The surface this antibody Fv comes to cover is a mostly helical patch on a tail assembly chaperone from Emilbogenvirinae. It includes a short loop and mixes hydrophobic, polar and acidic side chains.

The target: MGTSFESLVSRAQKRNKGKNRKPFVLEIQDDDPITIAYPDAVKSMEYEAATTVREQIRILAGADYPRLMDLFRGEDISVVQILLTEMWDQWNDDSHDVPGGKEV

The starting Fv: VH: EVQLVESGGGLVQPGRSLRLSCAASGFTFRKHDMHWVRQVPGKGLEWVSGINQFSDFTGYVKSVKGRFTISRDNAKNSLYLQMNSLRAEDTALYYCVKGPDPPFPSPSSFSWGQGTLVTVSS VL: DIQMTQSPSTLSASVGDRVTITCRASQSIGRYLAWYQQKPGKAPKFLIYKASKLERGTPSRFSGSGDGTEFSLTISSLQPDDFATYYCLEYLGLQWTFGQGTKVEIK

Here is the predicted structure of the unmutated complex.
């Protein structure tokens, strides 16, 4: 008998328990925040295939991509690099290190 | 195991050029930002240059900007530093450094090579 | 550009002492601070990342703390192997900045 898809999902969820996979929230002064969801399997594969930083941002941001590009206009490139680092730092972090006493 | 092996150092006169190489193994090289850090013997550490995984962004300390060029070849797992118009103050031990960027899915940390010595003297 | 200021520059201590080294950033770097140990003739040895997380193999007597602009490295009970120079590194972006170092030497 074969492996069920539902079994794969359940086992993946157990393996990832404790990681902070909640959406990343970018707060913007005097404006609505931008919320970027942890990429699903398809977006993760697309992200891995990306060949530029701009493509990486587009894949993660989806519909918010134009708004992010407007925010980056006039800013040093390090802003983009830091944003990527912080998103993945959150999503790869174990619960013992970040969400312990914090409701998010 | 992460290994970073620098080469290409040596003794050169001021105004000359050298090309440093770093051969990387034991990790997925193409997914990591890479750096050159140098140290004058008996002195502190100085960041020299960095390059992101795609080579579409680079950075340099002010004293080398315009003279040094960082590059990488992801197919060969290699990092390079082209050093032109060398000066006496560029004399140092040059390290290849893998950053702790959150590479998917690695929990990896900083790794350093053993360094290659560059001596610039008249 | 971010400037990193370590203090003290030199610290004399005895085996068994509790030692604290501080590092201050000119602007907020979040928790993107690392600590390194270096002995003469050796490459720097990575101790702590993300301000407080111990690298694999770092003895538990080492601890780090801080967030934003103020950071410290503490050695709870100094051992003979701990006499060395210690550096902080901010790695918030692609450009890095080291502190100038703190030499811990035998009193």
């Amino acid at each position: 008998m074969g492996t069920s898809f539902e079994s794969l999902v359940s086992r993946a969820q157990k393996r990832n328990k404790g990681k902070n996979r909640k959406p990343f929230v970018l707060e913007i002064q005097d404006d609505d925040p931008i919320t970027i969801a942890y990429p699903d399997a398809v977006k993760s594969m697309e992200y891995e295939a990306a060949t530029t930083v701009r493509e990486q941002i587009r894949i993660l941001a989806g519909a918010d991509y134009p708004r992010l590009m407007d925010l980056f206009r006039g800013e040093d490139i390090s802003v983009v690099q830091i944003l990527l680092t912080e998103m993945w730092d959150q999503w790869n972090d174990d619960s013992h290190d970040v969400p312990g006493g914090k409701e998010v | 195991e992460v290994q970073l092996v620098e080469s290409g150092g040596g003794l050169v006169q001021p105004g000359r050029s050298l090309r440093l190489s770093c051969a990387a193994s034991g990790f997925t090289f193409r997914k990591h930002d890479m750096h050159w850090v140098r140290q004058v013997p008996g002195k502190g550490l100085e960041w020299v240059s960095g390059i992101n995984q795609f080579s579409d962004f680079t950075g340099y300390v002010k004293s080398v900007k315009g003279r040094f060029t960082i590059s990488r070849d992801n197919a060969k797992n290699s990092l390079y530093l082209q050093m032109n118009s060398l000066r006496a103050e560029d004399t140092a031990l040059y390290y290849c450094v893998k950053g702790p960027d959150p590479p998917f899915p690695s929990p990896s940390s900083f790794s350093w090579g053993q360094g290659t010595l560059v001596t610039v003297s008249s | 550009d971010i400037q990193m200021t370590q203090s003290p520059s030199t610290l004399s201590a005895s085996v068994g002492d509790r030692v604290t080294i501080t590092c201050r950033a000119s602007q907020s770097i979040g928790r993107y601070l690392a600590w390194y140990q270096q002995k003469p003739g050796k490459a720097p040895k990575f101790l702590i990342y993300k301000a407080s997380k111990l690298e694999r193999g770092t003895p538990s007597r080492f601890s780090g703390s801080g967030d934003g602009t103020e950071f410290s490295l503490t050695i709870s009970s100094l051992q003979p192997d701990d006499f060395a120079t210690y550096y902080c590194l901010e790695y918030l972006g692609l450009q890095w900045t080291f502190g100038q170092g703190t030499k811990v030497e035998i009193k």

Structures and binding changes alike come from computer prediction, with nothing measured at the bench. Numbering runs sequentially along each chain. Binder residues carry VH or VL, and all others belong to the target. Each candidate is built on the template, the best design so far.

Q: The starting Fv has no reliable placement, so its contacts are unknown. Does VH P107R/VL G93T cost us anything in binding?

A: No, it gains predicted binding and becomes the template. VL T93 rests against I82, while VH R107 finds no lasting partner. Threonine may supply packing that glycine cannot, though the two substitutions are not tested apart.

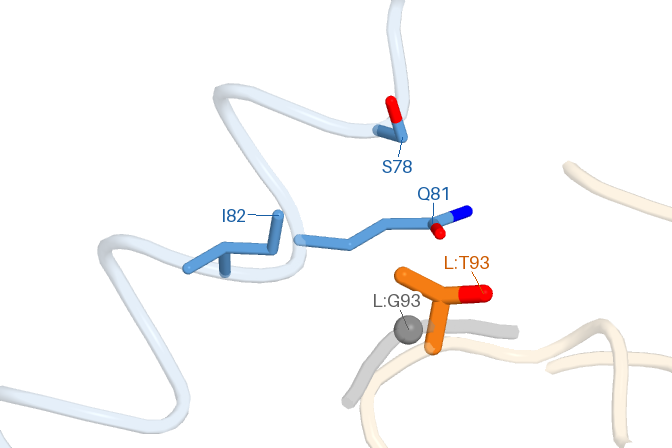
VL G93T beside S78, Q81 and I82, with the old residue gray, the new orange and the target's blue. These views use one predicted model apiece and draw its polar contacts as dashes; the text counts only contacts that most of the models share.

Q: VL Y32 lies against T85 and hydrogen-bonds to D89, which also forms a salt bridge with VL K50. Should VL Y32D/K50R go into affinity maturation?

A: No; it is predicted to undermine binding severely, and we keep the template. No convincing complex forms. A carboxylate beside D89 probably repels it, although the arginine may share the blame.

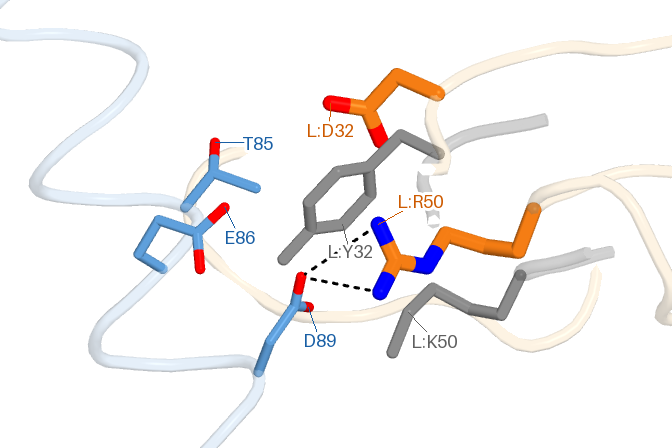
VL Y32D/K50R near T85, E86 and D89.

Q: VH F104 leans on W88, and VL L94 grazes Q81. With VH F104Y/VL L94I, would the complex be more or less stable?

A: About equally stable in the model, so the template stays. VH Y104 only brushes N92, while VL I94 packs against Q81 and makes a backbone hydrogen bond with it. Gain and loss may cancel.

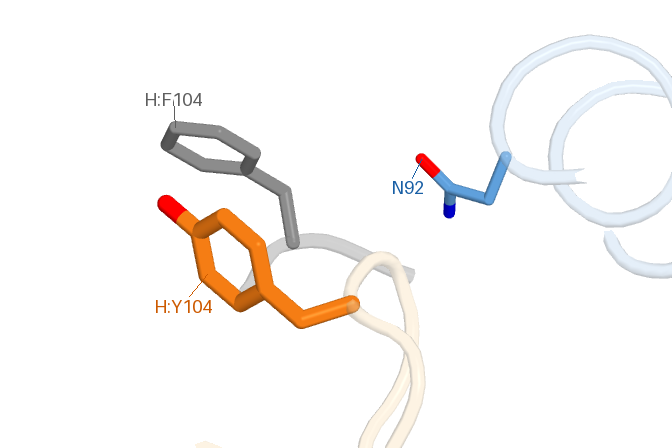
VH F104Y near N92, with the old binder laid onto the new pose.

Q: VL Y32 contacts T85 and D89, whereas VL L54 has no regular partner. Could VL Y32D/L54Y cost the binder some grip?

A: Yes, the predicted grip loosens, and we drop the candidate. Its placement is uncertain. Two weakened candidates now share VL D32, which strengthens the suspicion of charge repulsion.

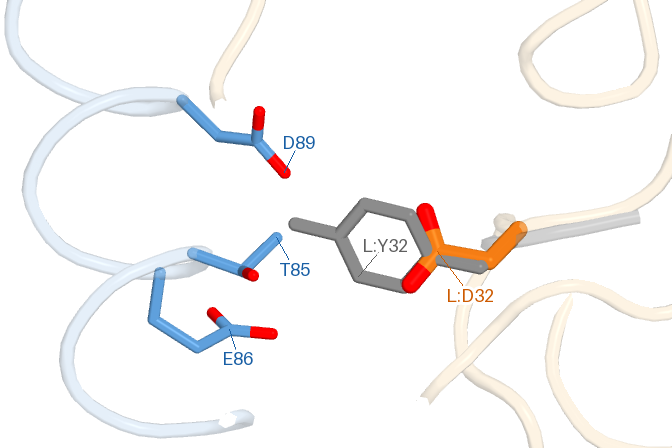
VL Y32D beside T85, E86 and D89.

Q: VH F104 rests on W88, and VH S106 makes no lasting contact. Does VH F104Y/S106R cost us any binding?

A: No cost; computed binding holds, and the template is unchanged. VH Y104 skims Y38, E48 and W88, VH R106 meets N92, and VL L94 gains a backbone hydrogen bond to Q81. These additions may merely offset looser packing on W88.

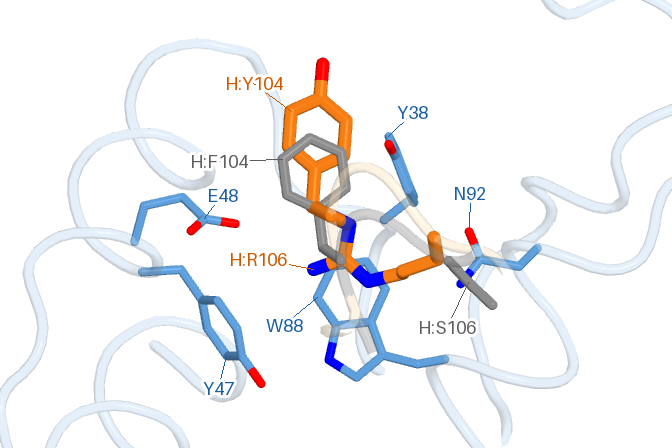
VH F104Y/S106R among Y38, Y47, E48, W88 and N92.

Q: VH F54 nestles against A50, T51, T52, V53 and Q56, and VH F104 against W88. Does VH F54I/F104V belong in affinity maturation?

A: No; modelled binding falls sharply, so neither substitution is kept. The Fv has no dependable position. Smaller, branched side chains probably cannot replace the broad rings, but we cannot tell from this pair which loss matters more.

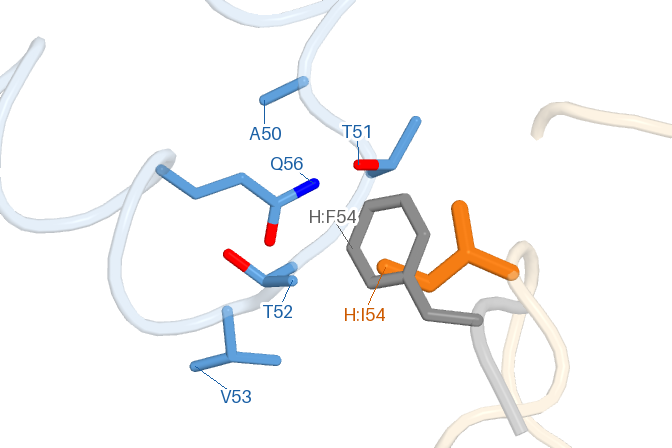
VH F54I beside A50, T51, T52, V53 and Q56.

Q: VH D56 hydrogen-bonds to the backbone of V53, while VL E55 has no steady partner. Would VH D56E/VL E55G make the complex more or less stable?

A: More stable, by prediction, and this becomes the template. VH E56 keeps the hydrogen bond and adds packing on T52 and V53, while VL G55 remains unengaged. Glutamate's extra methylene plausibly helps, though so might removing a VL acid against an acidic target.

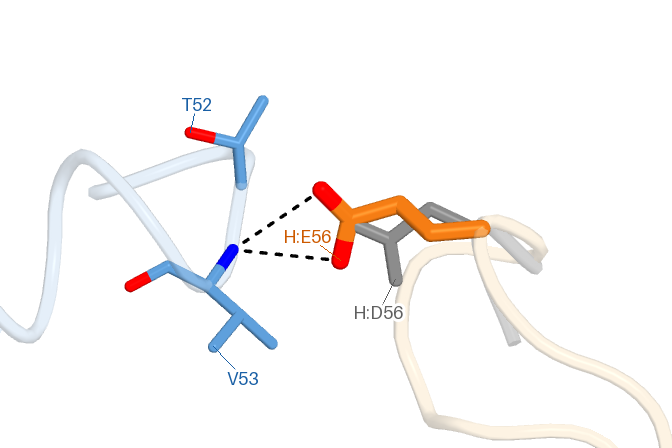
VH D56E beside T52 and V53.

Q: VH S108 just reaches E103, and VL S52 holds no target residue. Could VH S108A/VL S52D weaken the grip?

A: No, the computed grip stays as before, as does the template. Neither new residue makes a lasting contact. Elsewhere, VH P103 gains a backbone hydrogen bond to N92 and VL K53 loses its salt bridge to D93, perhaps an even trade.

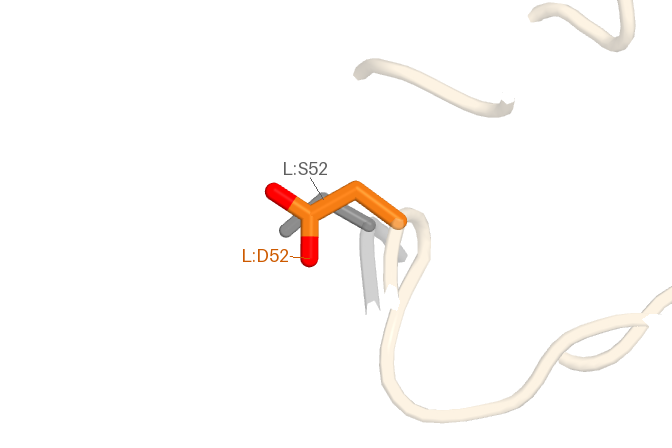
VL S52D, with no target residue close enough to draw.

Q: VH F57 lies against V53 and I77, and VL L92 against I82. Do we give up any binding with VH F57Q/VL L92F?

A: Yes, a great deal of predicted binding is lost, and we discard the pair. No trustworthy arrangement emerges. Polar glutamine may suit the hydrophobic patch poorly, or the bulkier phenylalanine may crowd I82.

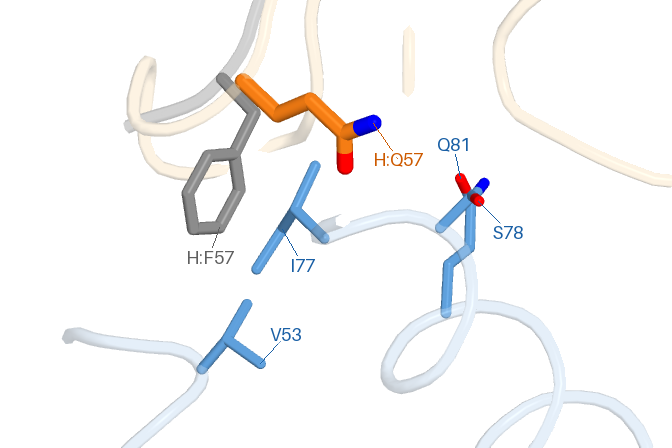
VH F57Q near V53, I77, S78 and Q81.

Q: VH F54 covers the stretch from A50 to V53, along with Q56. Should VH F54L alone go into affinity maturation?

A: No; it is expected to damage binding badly, and the template stands. The Fv loses its defined placement, and here a single substitution is responsible. Leucine is hydrophobic too, so this loop seems to need the ring's size and flatness.

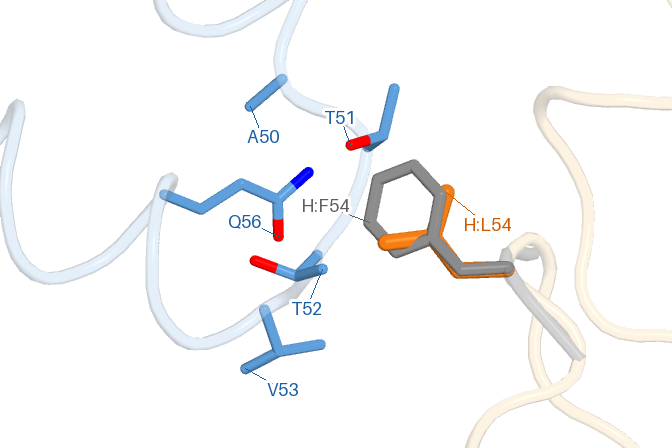
VH F54L beside A50, T51, T52, V53 and Q56.

Q: VH E56 packs against T52 and V53 and bonds to the latter's backbone, while VH S108 grazes E103. Would VH E56D/S108N leave the complex more or less stable?

A: Less stable in the model, so we retain the template. VH D56 keeps the hydrogen bond without the packing, VH N108 has no firm contact, and VL R56 loses a salt bridge to E103. This fits a preference for glutamate's length, without isolating it.

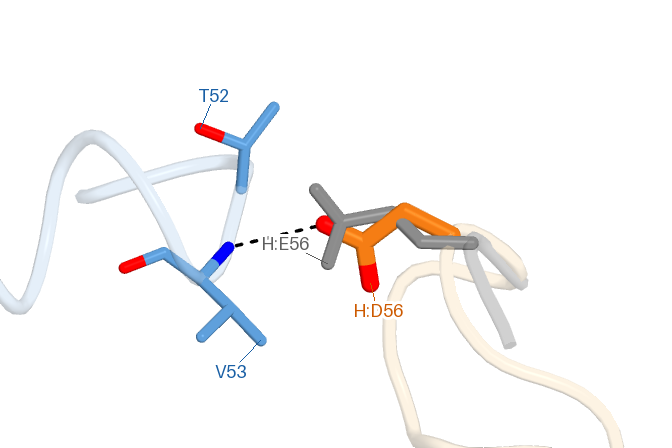
VH E56D beside T52 and V53.

Q: VH P103, in the third heavy-chain binding loop, sits against W88. Could VH P103I cost some grip?

A: No, the predicted grip tightens, giving a new template. VH I103 contacts both Y47 and W88 and forms a backbone hydrogen bond to N92. The binder shifts, bringing VH F104 onto N92 and VH P105 onto D89. Isoleucine probably fills the aromatic patch better, and releasing proline's backbone constraint may help the loop settle.

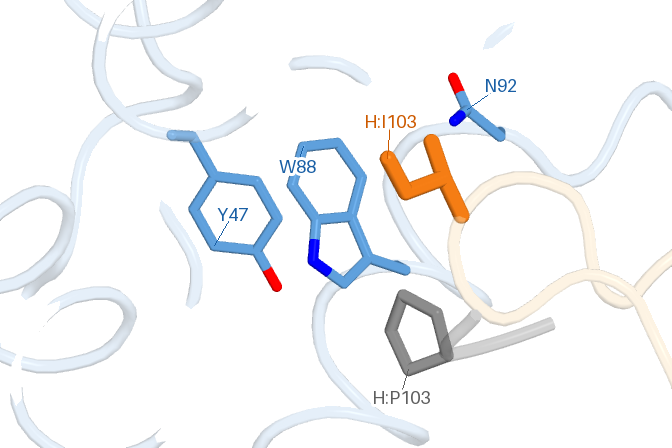
VH P103I among Y47, W88 and N92, with the old binder laid onto the new pose.

Q: VH R107 now forms a salt bridge with D94, close to the like-charged K19, and VL K50 pairs with D89. Does VH R107L/VL K50L cost us anything?

A: Yes, computed binding drops steeply, and both substitutions are left behind. VH L107 has no lasting contact, while VL L50 still touches D89 but cannot pair with its charge. New packing of VL Y32 on E86 apparently cannot make up for the lost salt bridges.

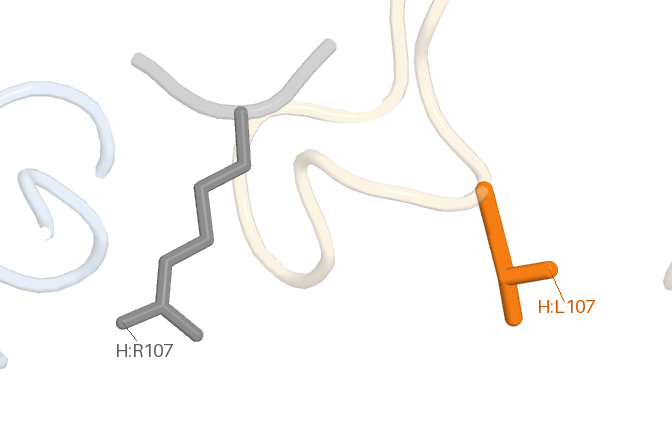
VH R107L, with the old binder laid onto the new pose and no target residue close enough to draw.

Q: VH F54 still covers A50 through V53 and Q56, and VL K53 forms a salt bridge with D93. Should we take VH F54L/VL K53I into affinity maturation?

A: No; predicted binding suffers heavily, and the template remains. The model finds no reliable placement. VH F54L was similarly damaging alone, so we learn little about the lysine.

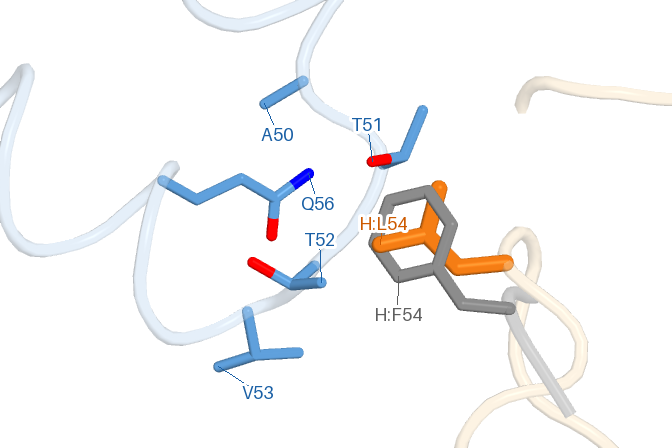
VH F54L against A50, T51, T52, V53 and Q56.

Q: VH S55 has no steady partner, while VL Y32 rests on T85 and hydrogen-bonds to D89. If VH S55G/VL Y32S went in, would the complex be more or less stable?

A: More stable, as modelled, and it becomes the template. VH G55 stays unengaged, and VL S32 only brushes T85 and D89. The binder shifts, gaining backbone hydrogen bonds between VH P102 and N92 and between VL L92 and T85. VH P105 leaves W88 and D89 for N92, which VH F104 releases. A small neutral serine may permit this reseating without aspartate's repulsion, or glycine may relax its own loop.

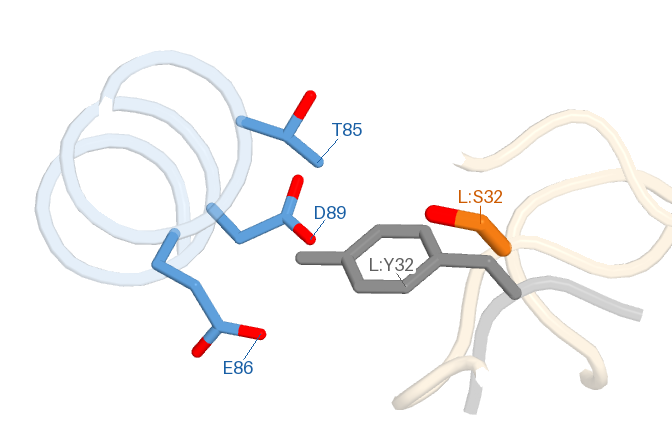
VL Y32S beside T85, E86 and D89.

Q: VH E56 touches T52 and bonds to the V53 backbone, while VH I103 engages Y47, W88 and N92. Could VH E56D/I103P cost the binder some of its hold?

A: Yes, the predicted hold loosens, and we keep the template. VH D56 retains only its hydrogen bond and VH P103 only its packing on W88, while VH P102 and VH P105 both lose N92. Reduced reach at both sites is a likely explanation, though their shares are unknown.

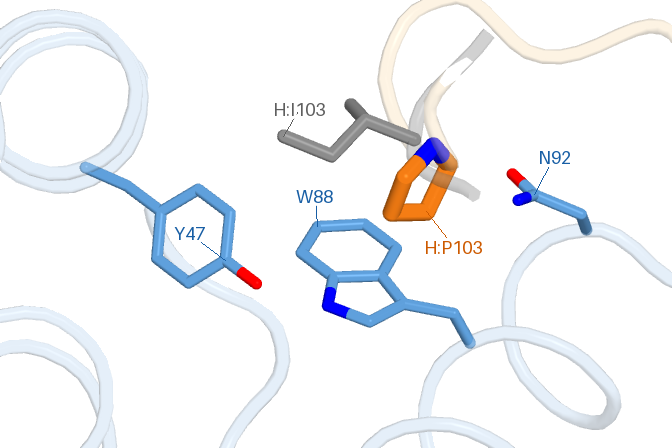
VH I103P near Y47, W88 and N92.

The best design overall carries VH S55G/D56E/P103I/P107R and VL Y32S/E55G/G93T. It is predicted to bind far better than the start, with a confidently modelled interface.

Its sequence: VH: EVQLVESGGGLVQPGRSLRLSCAASGFTFRKHDMHWVRQVPGKGLEWVSGINQFGEFTGYVKSVKGRFTISRDNAKNSLYLQMNSLRAEDTALYYCVKGPDPIFPSRSSFSWGQGTLVTVSS VL: DIQMTQSPSTLSASVGDRVTITCRASQSIGRSLAWYQQKPGKAPKFLIYKASKLGRGTPSRFSGSGDGTEFSLTISSLQPDDFATYYCLEYLTLQWTFGQGTKVEIK

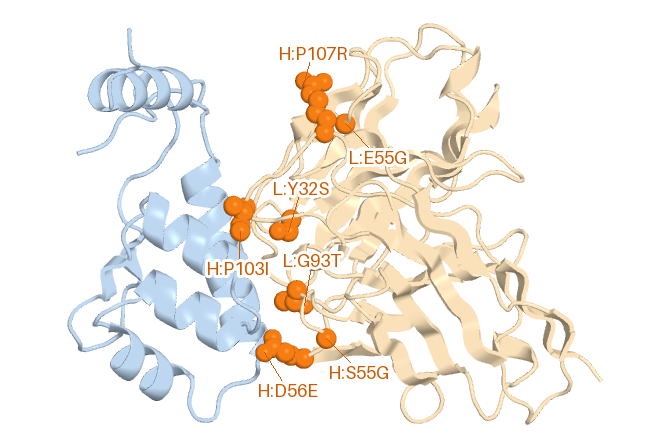
The final complex, with the target pale blue, the binder pale orange and side chains that differ from the start as orange spheres.

What, then, does this target want? The predictions most clearly favor phenylalanine at VH 54, spread over A50 through V53 and Q56, and isoleucine at VH 103, against Y47 and W88. Paired substitutions also support glutamate at VH 56, phenylalanine at VH 57 on V53 and I77, lysine at VL 50 opposite D89, and VL L92 and VL T93 around I82. The final model adds a salt bridge from VH K31 to E48 and backbone hydrogen bonds involving Q81, T85 and N92.

The predictions favor avoiding aliphatic replacements at VH 54 and, less certainly, an acid at VL 32, where a small neutral residue is accepted. They also argue against stripping away the positive charges that face D89 and D94.